# A nanobody against the helical face of a phage SaV-like protein

A tryptophan, with its broad aromatic ring, marked the binding site on the target, a SaV-like protein from an uncultured Caudovirales phage. Around it lay a helical surface of small hydrophobic side chains mixed with glutamates and arginines. The binder was a 119-residue nanobody, numbered here sequentially rather than by an antibody scheme.

Target sequence, possibly one domain of the protein: MAHTMKLFKKTEWTKPFPEKLEKRVSRIPTAELEMWIDQSIYEVGRCLSGYTKSRDIFYLEEARVGAEALHAVVEELYKRSVK

Starting nanobody: QVQLVESGGGLVQPGGSLRLSCAASGFTFSDFRMYWVRQAPGKGPEWLSHMGPDGSDIKYTDSVKGRFTISRDNAKNTLYLQMNSLKPDDTAVYYCVARDVLRFPLEYWGQGTQVTVSS

All structures were computed, and every change in binding reflects how a structure prediction model scored that variant's interface, with nothing measured.

In the starting model, the binder's CDR3 residues Leu102 and Arg103 lay against that tryptophan, the target's Trp36. The binder's Asp31 and Asp100 paired with target Arg24, and its Arg99 with target Glu43 and Glu62. Each design was built from and compared with the reference, the best design up to that point.

## CDR1 and the far end of CDR3

The first design combined Asp31→Tyr/Tyr35→Val/Arg103→His, and predicted affinity fell. In the reference, Asp31 had formed a salt bridge with the target's Arg24, Tyr35 had rested on target Phe58 and hydrogen-bonded to Glu62, and Arg103 had touched target Phe8 and Trp36. The variant could not be placed reliably, so its contacts were unknown. Losing a negative charge, a hydroxyl or a long side chain could each have mattered, and the starting design was kept.

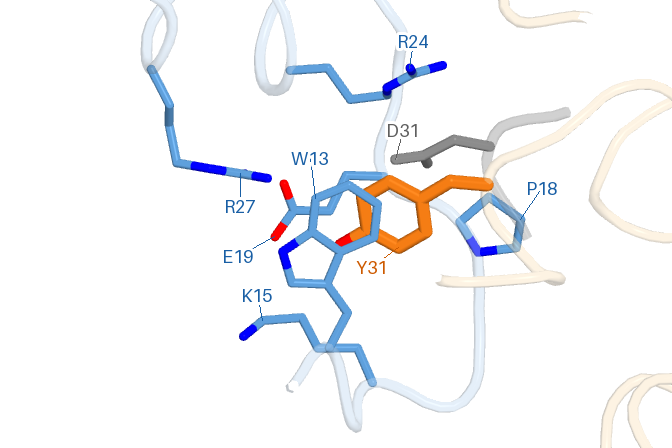
Asp31→Tyr near target Trp13, Lys15, Arg24 and Arg27, with the old side chain in gray, the new one in orange and target residues in blue. The close-ups each come from a single predicted structure, whose polar contacts are dashed; the text follows the consensus of the predictions, so the two can differ.

With Glu107→Ile, predicted affinity rose sharply, and this design became the reference. Neither side chain made a lasting contact with the target. Elsewhere, the binder's Arg99 gained packing on target Glu43 while Pro105 lost it, Phe104 reached target Val44, and Asn74 hydrogen-bonded to the backbone of target Pro16. The effect was presumably indirect: removing a negative charge may have eased the approach to an acidic patch or changed how CDR3 sat.

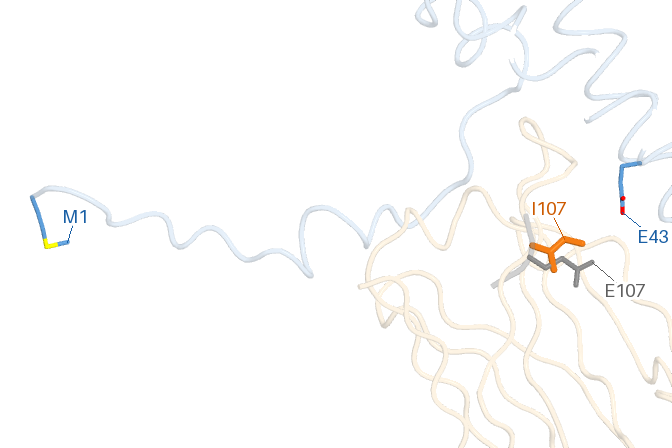
Glu107→Ile with target Met1 and Glu43.

Pro105→Ala, also in CDR3, was far superior by the score and was carried forward alongside Ile107. Proline had touched the target's Trp36, Gln39 and Ser40, whereas alanine touched only Gln39. An unfavorable approach between the binder's Arg103 and target Arg24 also disappeared. Since the gain came with less contact at this position, freeing the backbone from the proline ring may have let the loop settle better.

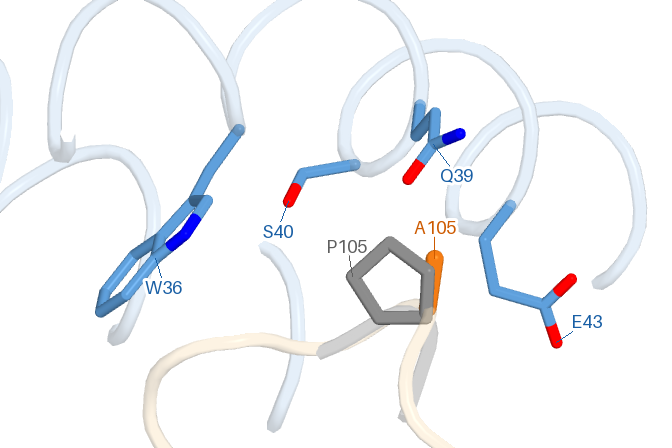
Pro105→Ala with target Trp36, Gln39, Ser40 and Glu43.

## The rim and face of CDR1 and CDR2

Phe27→Tyr in CDR1 lowered predicted affinity and was not kept. Phenylalanine had only grazed the target's Trp13, and tyrosine held no consistent contact. So marginal an interaction explained little, although the added hydroxyl may have been awkward to accommodate within the nanobody's own loop.

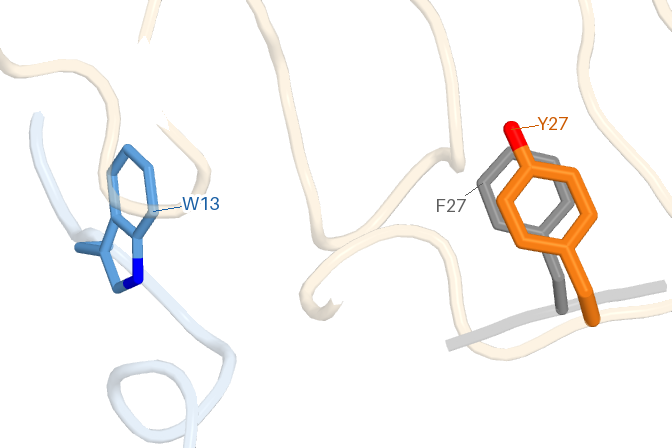
Phe27→Tyr with target Trp13.

After Ile58→Lys in CDR2, the score was essentially level and the reference stood. Neither residue engaged the target. The binder's His50 gained a hydrogen bond to target Glu61, its Asn77 gained one to the backbone of target Trp13, and its Arg99 no longer lay close to target Arg46. These favorable-looking changes brought no net benefit.

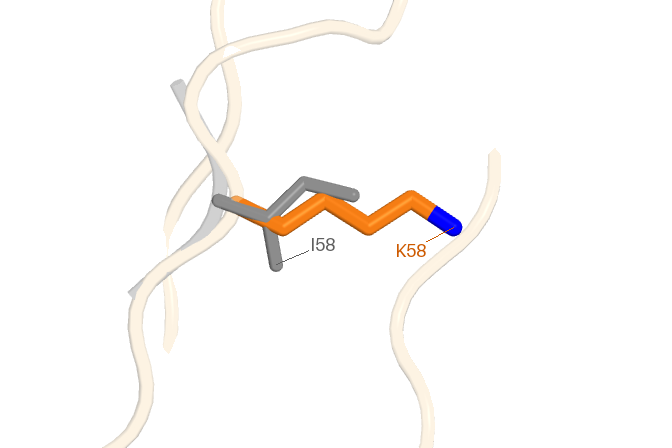
Ile58→Lys, with no target residue near enough to draw.

Arg33→Thr in CDR1 sent predicted affinity steeply down. Arginine had lain against the target's Glu62 and Val65 and formed a salt bridge with the glutamate, while the short, neutral threonine reached neither. The pose shifted, and the binder's Lys59 and Val101 lost their contacts with target Glu61 and Val65, respectively. Arginine's length and charge probably helped fix the nanobody's position, and it was retained.

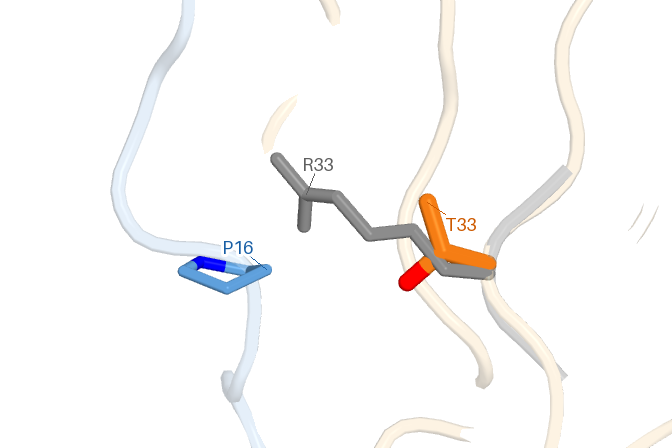
Arg33→Thr with target Pro16, the old binder laid onto the new pose.

## CDR3 between the target's helices

The design carrying Leu102→Tyr was inferior by the score. Leucine had nestled among the target's Leu21, Arg24, Val25 and Trp36. Tyrosine kept only Arg24 of these, reaching instead to target Ile28, Leu33 and Val73 and hydrogen-bonding to the backbone of Glu32. The binder's Leu106 gained contact with Trp36, but its Arg103 again approached target Arg24. The larger ring apparently fitted this hollow less well despite its new hydrogen bond.

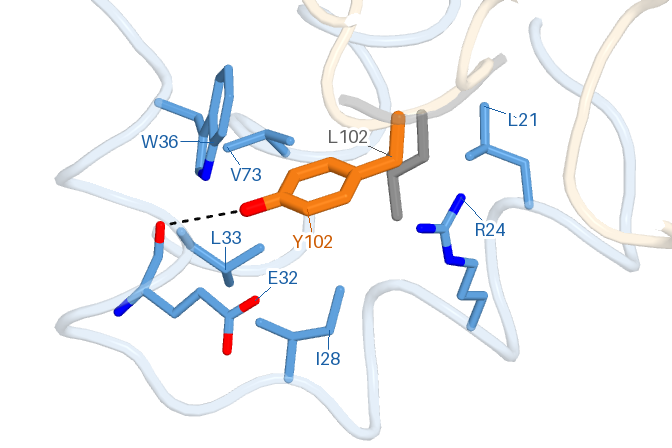
Leu102→Tyr with target Leu21, Arg24, Ile28, Glu32, Leu33, Trp36 and Val73.

Leu102→Asp produced a large fall in predicted affinity, and leucine again stayed. No dependable pose emerged. Aspartate would have put a charge where leucine had touched the target's Leu21, Val25 and Trp36. Stripping water from a carboxylate is costly, and nearby target Arg24 presumably could not compensate.

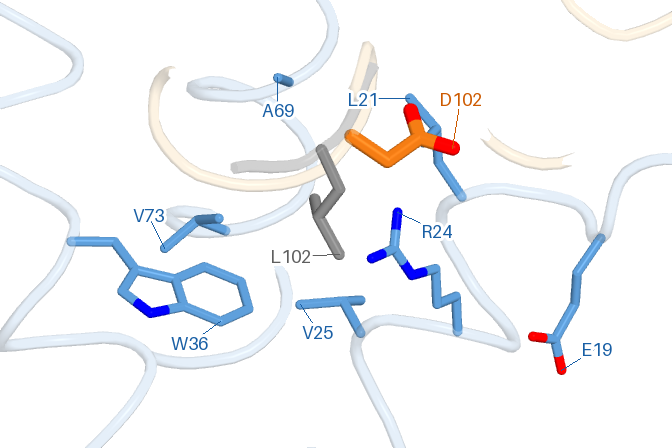
Leu102→Asp laid onto the earlier pose, with target Leu21, Arg24, Val25 and Trp36.

Ala105→Val proved far inferior by the score and was dropped. Both residues touched only the target's Gln39, so the contacts did not account for the loss. Valine branches right beside the backbone, which may have restricted the shape of the loop.

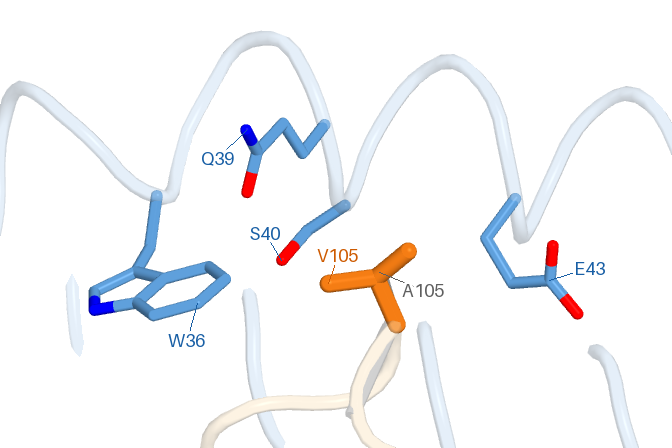
Ala105→Val with target Trp36, Gln39, Ser40 and Glu43.

When Phe104→Ile was tried, predicted affinity fell heavily. The phenylalanine ring had spread across the target's Glu43, Val44, Cys47, Glu62, Val65 and Gly66. Isoleucine kept Glu43 and Gly66 and added Ser40, but the pose moved and the binder's Arg99 lost its packing on Glu43. A glycine leaves a shallow depression on a helix, and a flat ring probably filled it better than a branched chain. Phenylalanine was retained.

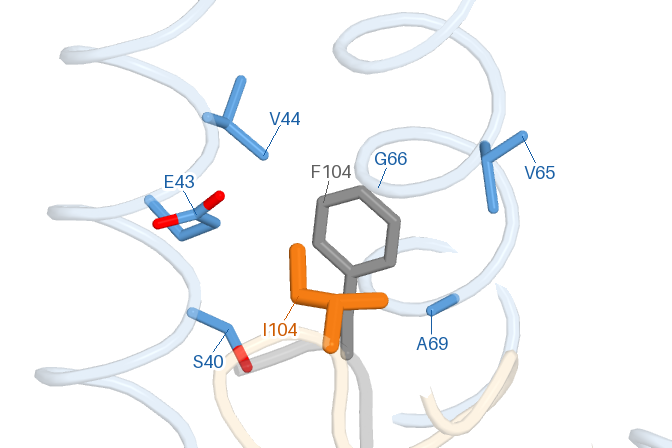
Phe104→Ile with target Ser40, Glu43, Val44, Val65 and Gly66, the old binder laid onto the new pose.

Ala105→Phe left predicted affinity about the same, so alanine remained. The ring added the target's Trp36 to the Gln39 contact, while the binder's Arg103 came close to target Arg24. Bulk alone therefore could not explain valine's result. Proline and valine both constrain the backbone more than alanine or phenylalanine, which offered one reading of all four variants.

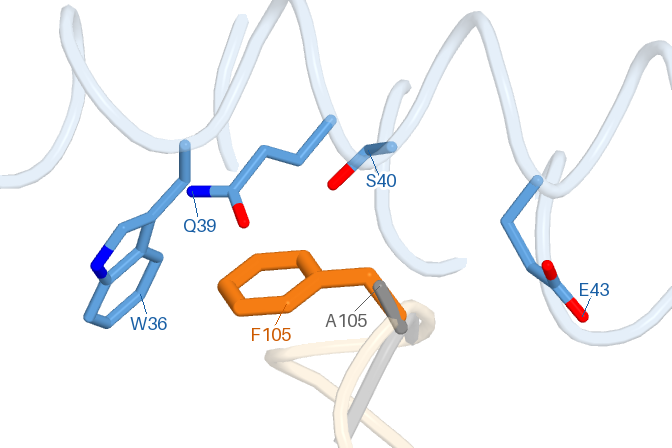
Ala105→Phe with target Trp36, Gln39, Ser40 and Glu43.

## The flanking loops and the charges of CDR3

Back in CDR1, Phe27→Leu made no appreciable difference to the score and was not adopted. Like tyrosine, leucine gave up the faint contact with the target's Trp13, so that contact seemed dispensable. The backbone of the binder's Ser30 gained a hydrogen bond to target Lys20, while His50 lost its contact with target Phe58, and Val101 with target Val65. The position may simply have preferred a nonpolar residue.

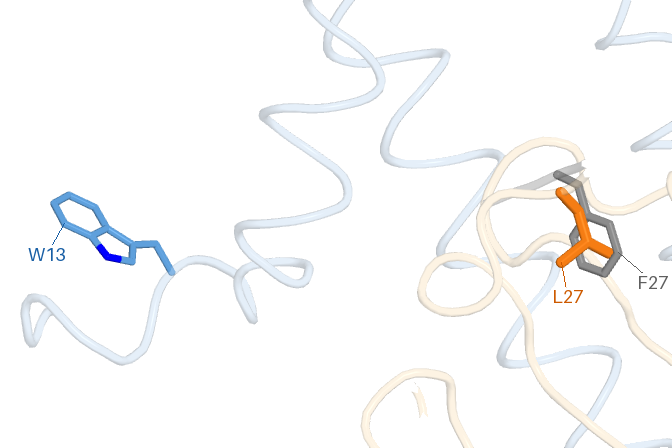
Phe27→Leu with target Trp13.

Arg103→Ser cut predicted affinity severely and was set aside. Serine still touched the target's Trp36, and its backbone hydrogen-bonded to target Ser40, but the binder's Val101 lost contact with target Val65. Arginine can lay a long chain and a flat, charged head over a tryptophan ring, and serine probably offered a poor substitute for that coverage.

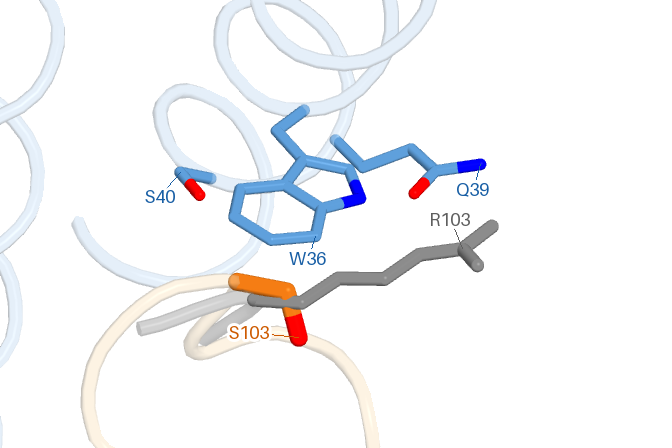
Arg103→Ser with target Trp36, Gln39 and Ser40.

The combination Ser30→Phe/Asp100→Leu/Phe104→Leu was far inferior by the score and gave no trustworthy pose. It removed Ser30's hydrogen bond to the backbone of target Lys15, Asp100's salt bridge with target Arg24, and the ring that had covered target Val44 and Gly66. The earlier isoleucine result made position 104 a suspect, but the three effects could not be separated, and none of the substitutions was kept.

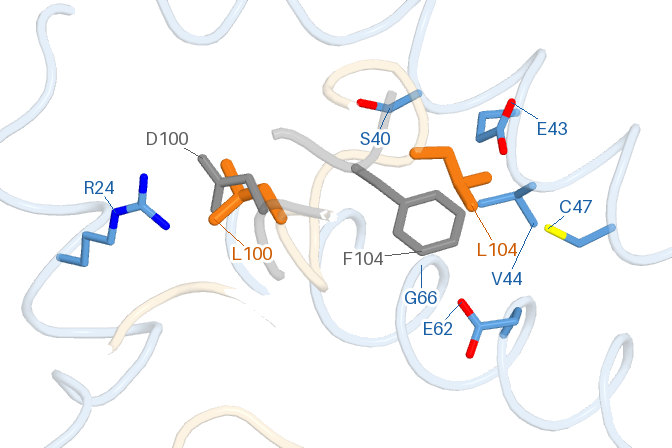
Phe104→Leu and Asp100→Leu laid onto the earlier pose, with target Arg24, Glu43, Val44, Glu62 and Gly66.

With His50→Tyr in CDR2, predicted affinity held steady and the reference was unchanged. Either ring rested against the target's Phe58, so the exchange preserved the local chemistry. The binder's Ser30 gained a backbone hydrogen bond to target Lys20, and its Lys59 lost packing on target Glu61.

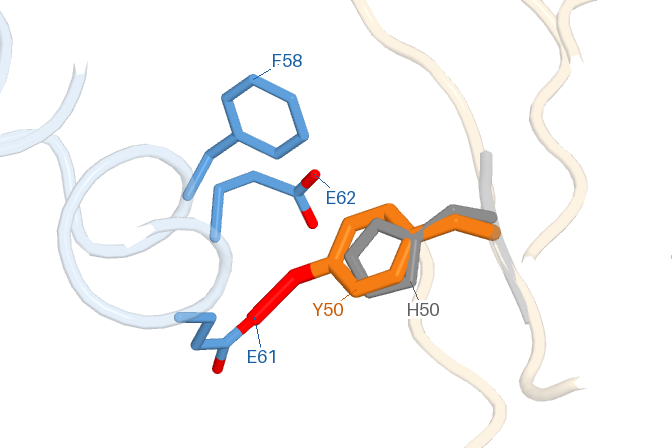
His50→Tyr with target Phe58, Glu61 and Glu62.

Arg99→Ser in CDR3 brought a steep fall in predicted affinity. Arginine had bridged the target's Glu43 and Glu62, despite lying near the positive charge of target Arg46. With serine, the nanobody adopted a different pose in which this residue merely brushed target Trp36. The two salt bridges had probably anchored the binder's orientation, and Arg99 stayed.

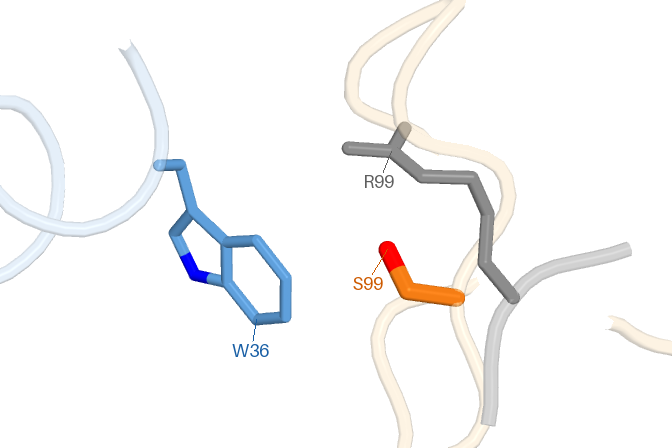
Arg99→Ser with target Trp36, the old binder laid onto the new pose.

Phe32→Tyr/His50→Arg/Leu102→Pro was superior by the score, and all three substitutions entered the reference. Position 32 made no stable contact before or after. Arg50 kept the contact with target Phe58 and added a salt bridge to Glu61, while the binder's Lys59 lost its own bridge to that glutamate. Pro102 retained target Leu21, Arg24 and Val25 and traded Trp36 for Ile28, consistent with a hollow suited to compact nonpolar residues.

Elsewhere, the binder's Asp31 and Asp54 gained salt bridges to target Arg27 and Lys20, respectively, while Phe104 lost contact with target Cys47 and Glu62. No single substitution could be credited with the gain.

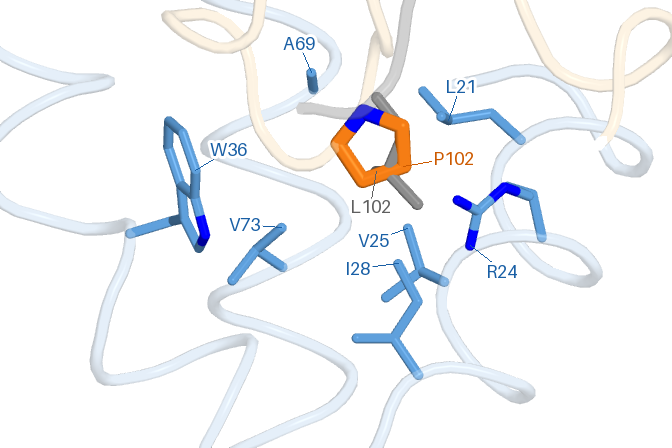
Leu102→Pro with target Leu21, Arg24, Val25, Ile28 and Trp36.

On this new reference, Arg103→Ala caused a large fall in predicted affinity and was discarded. Arginine, although close to the target's Arg24, had covered Trp36 and now also formed a salt bridge with target Glu32. Alanine kept only the tryptophan contact, and the binder's Asp31 lost its bridge to target Arg27, while Asp54 and Val101 lost packing on target Lys20 and Val65. Serine had fared similarly before the Glu32 bridge was present, suggesting that arginine offered more than that one ion pair.

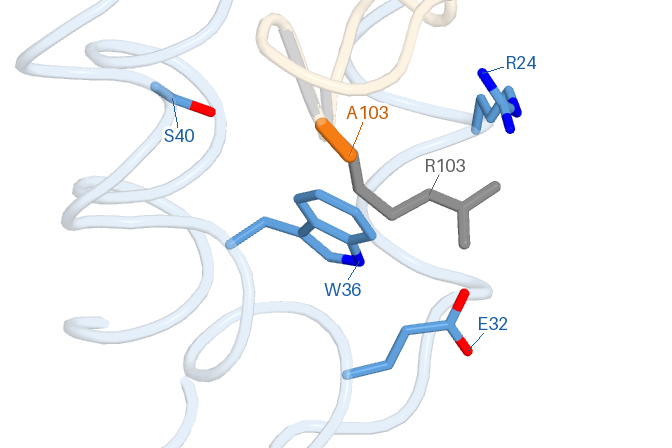
Arg103→Ala with target Arg24, Glu32, Trp36 and Ser40.

## The interface as a whole

The best design carried Phe32→Tyr/His50→Arg/Leu102→Pro/Pro105→Ala/Glu107→Ile. It was far superior to the starting nanobody by the score, and its interface was modelled with confidence.

Final nanobody: QVQLVESGGGLVQPGGSLRLSCAASGFTFSDYRMYWVRQAPGKGPEWLSRMGPDGSDIKYTDSVKGRFTISRDNAKNTLYLQMNSLKPDDTAVYYCVARDVPRFALIYWGQGTQVTVSS

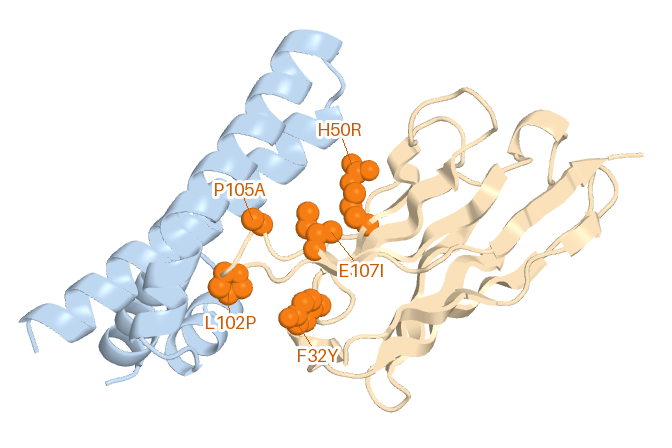
The final complex, with the target in pale blue, the binder in pale orange and side chains that differ from the start as orange spheres.

The predictions favored a binder with three arginines: Arg33 toward the target's Glu62, Arg99 between target Glu43 and Glu62, and Arg103 over target Trp36 and beside Glu32. They also favored an aromatic ring at binder position 104, against target Val44, Val65 and Gly66, and a compact nonpolar residue at 102, against target Leu21 and Val25. Alanine or phenylalanine suited position 105, and isoleucine was preferred to glutamate at 107.

Around this core, the best model paired the binder's Asp31, Asp54 and Asp100 with the target's basic patch of Lys20, Arg24 and Arg27, and placed Tyr35, Trp47 and Arg50 on target Phe58, although none of these side chains was tested on its own. The predictions argued against shortening any of the three key arginines, and against aspartate or tyrosine at binder position 102, isoleucine at 104, proline or valine at 105, and tyrosine at 27.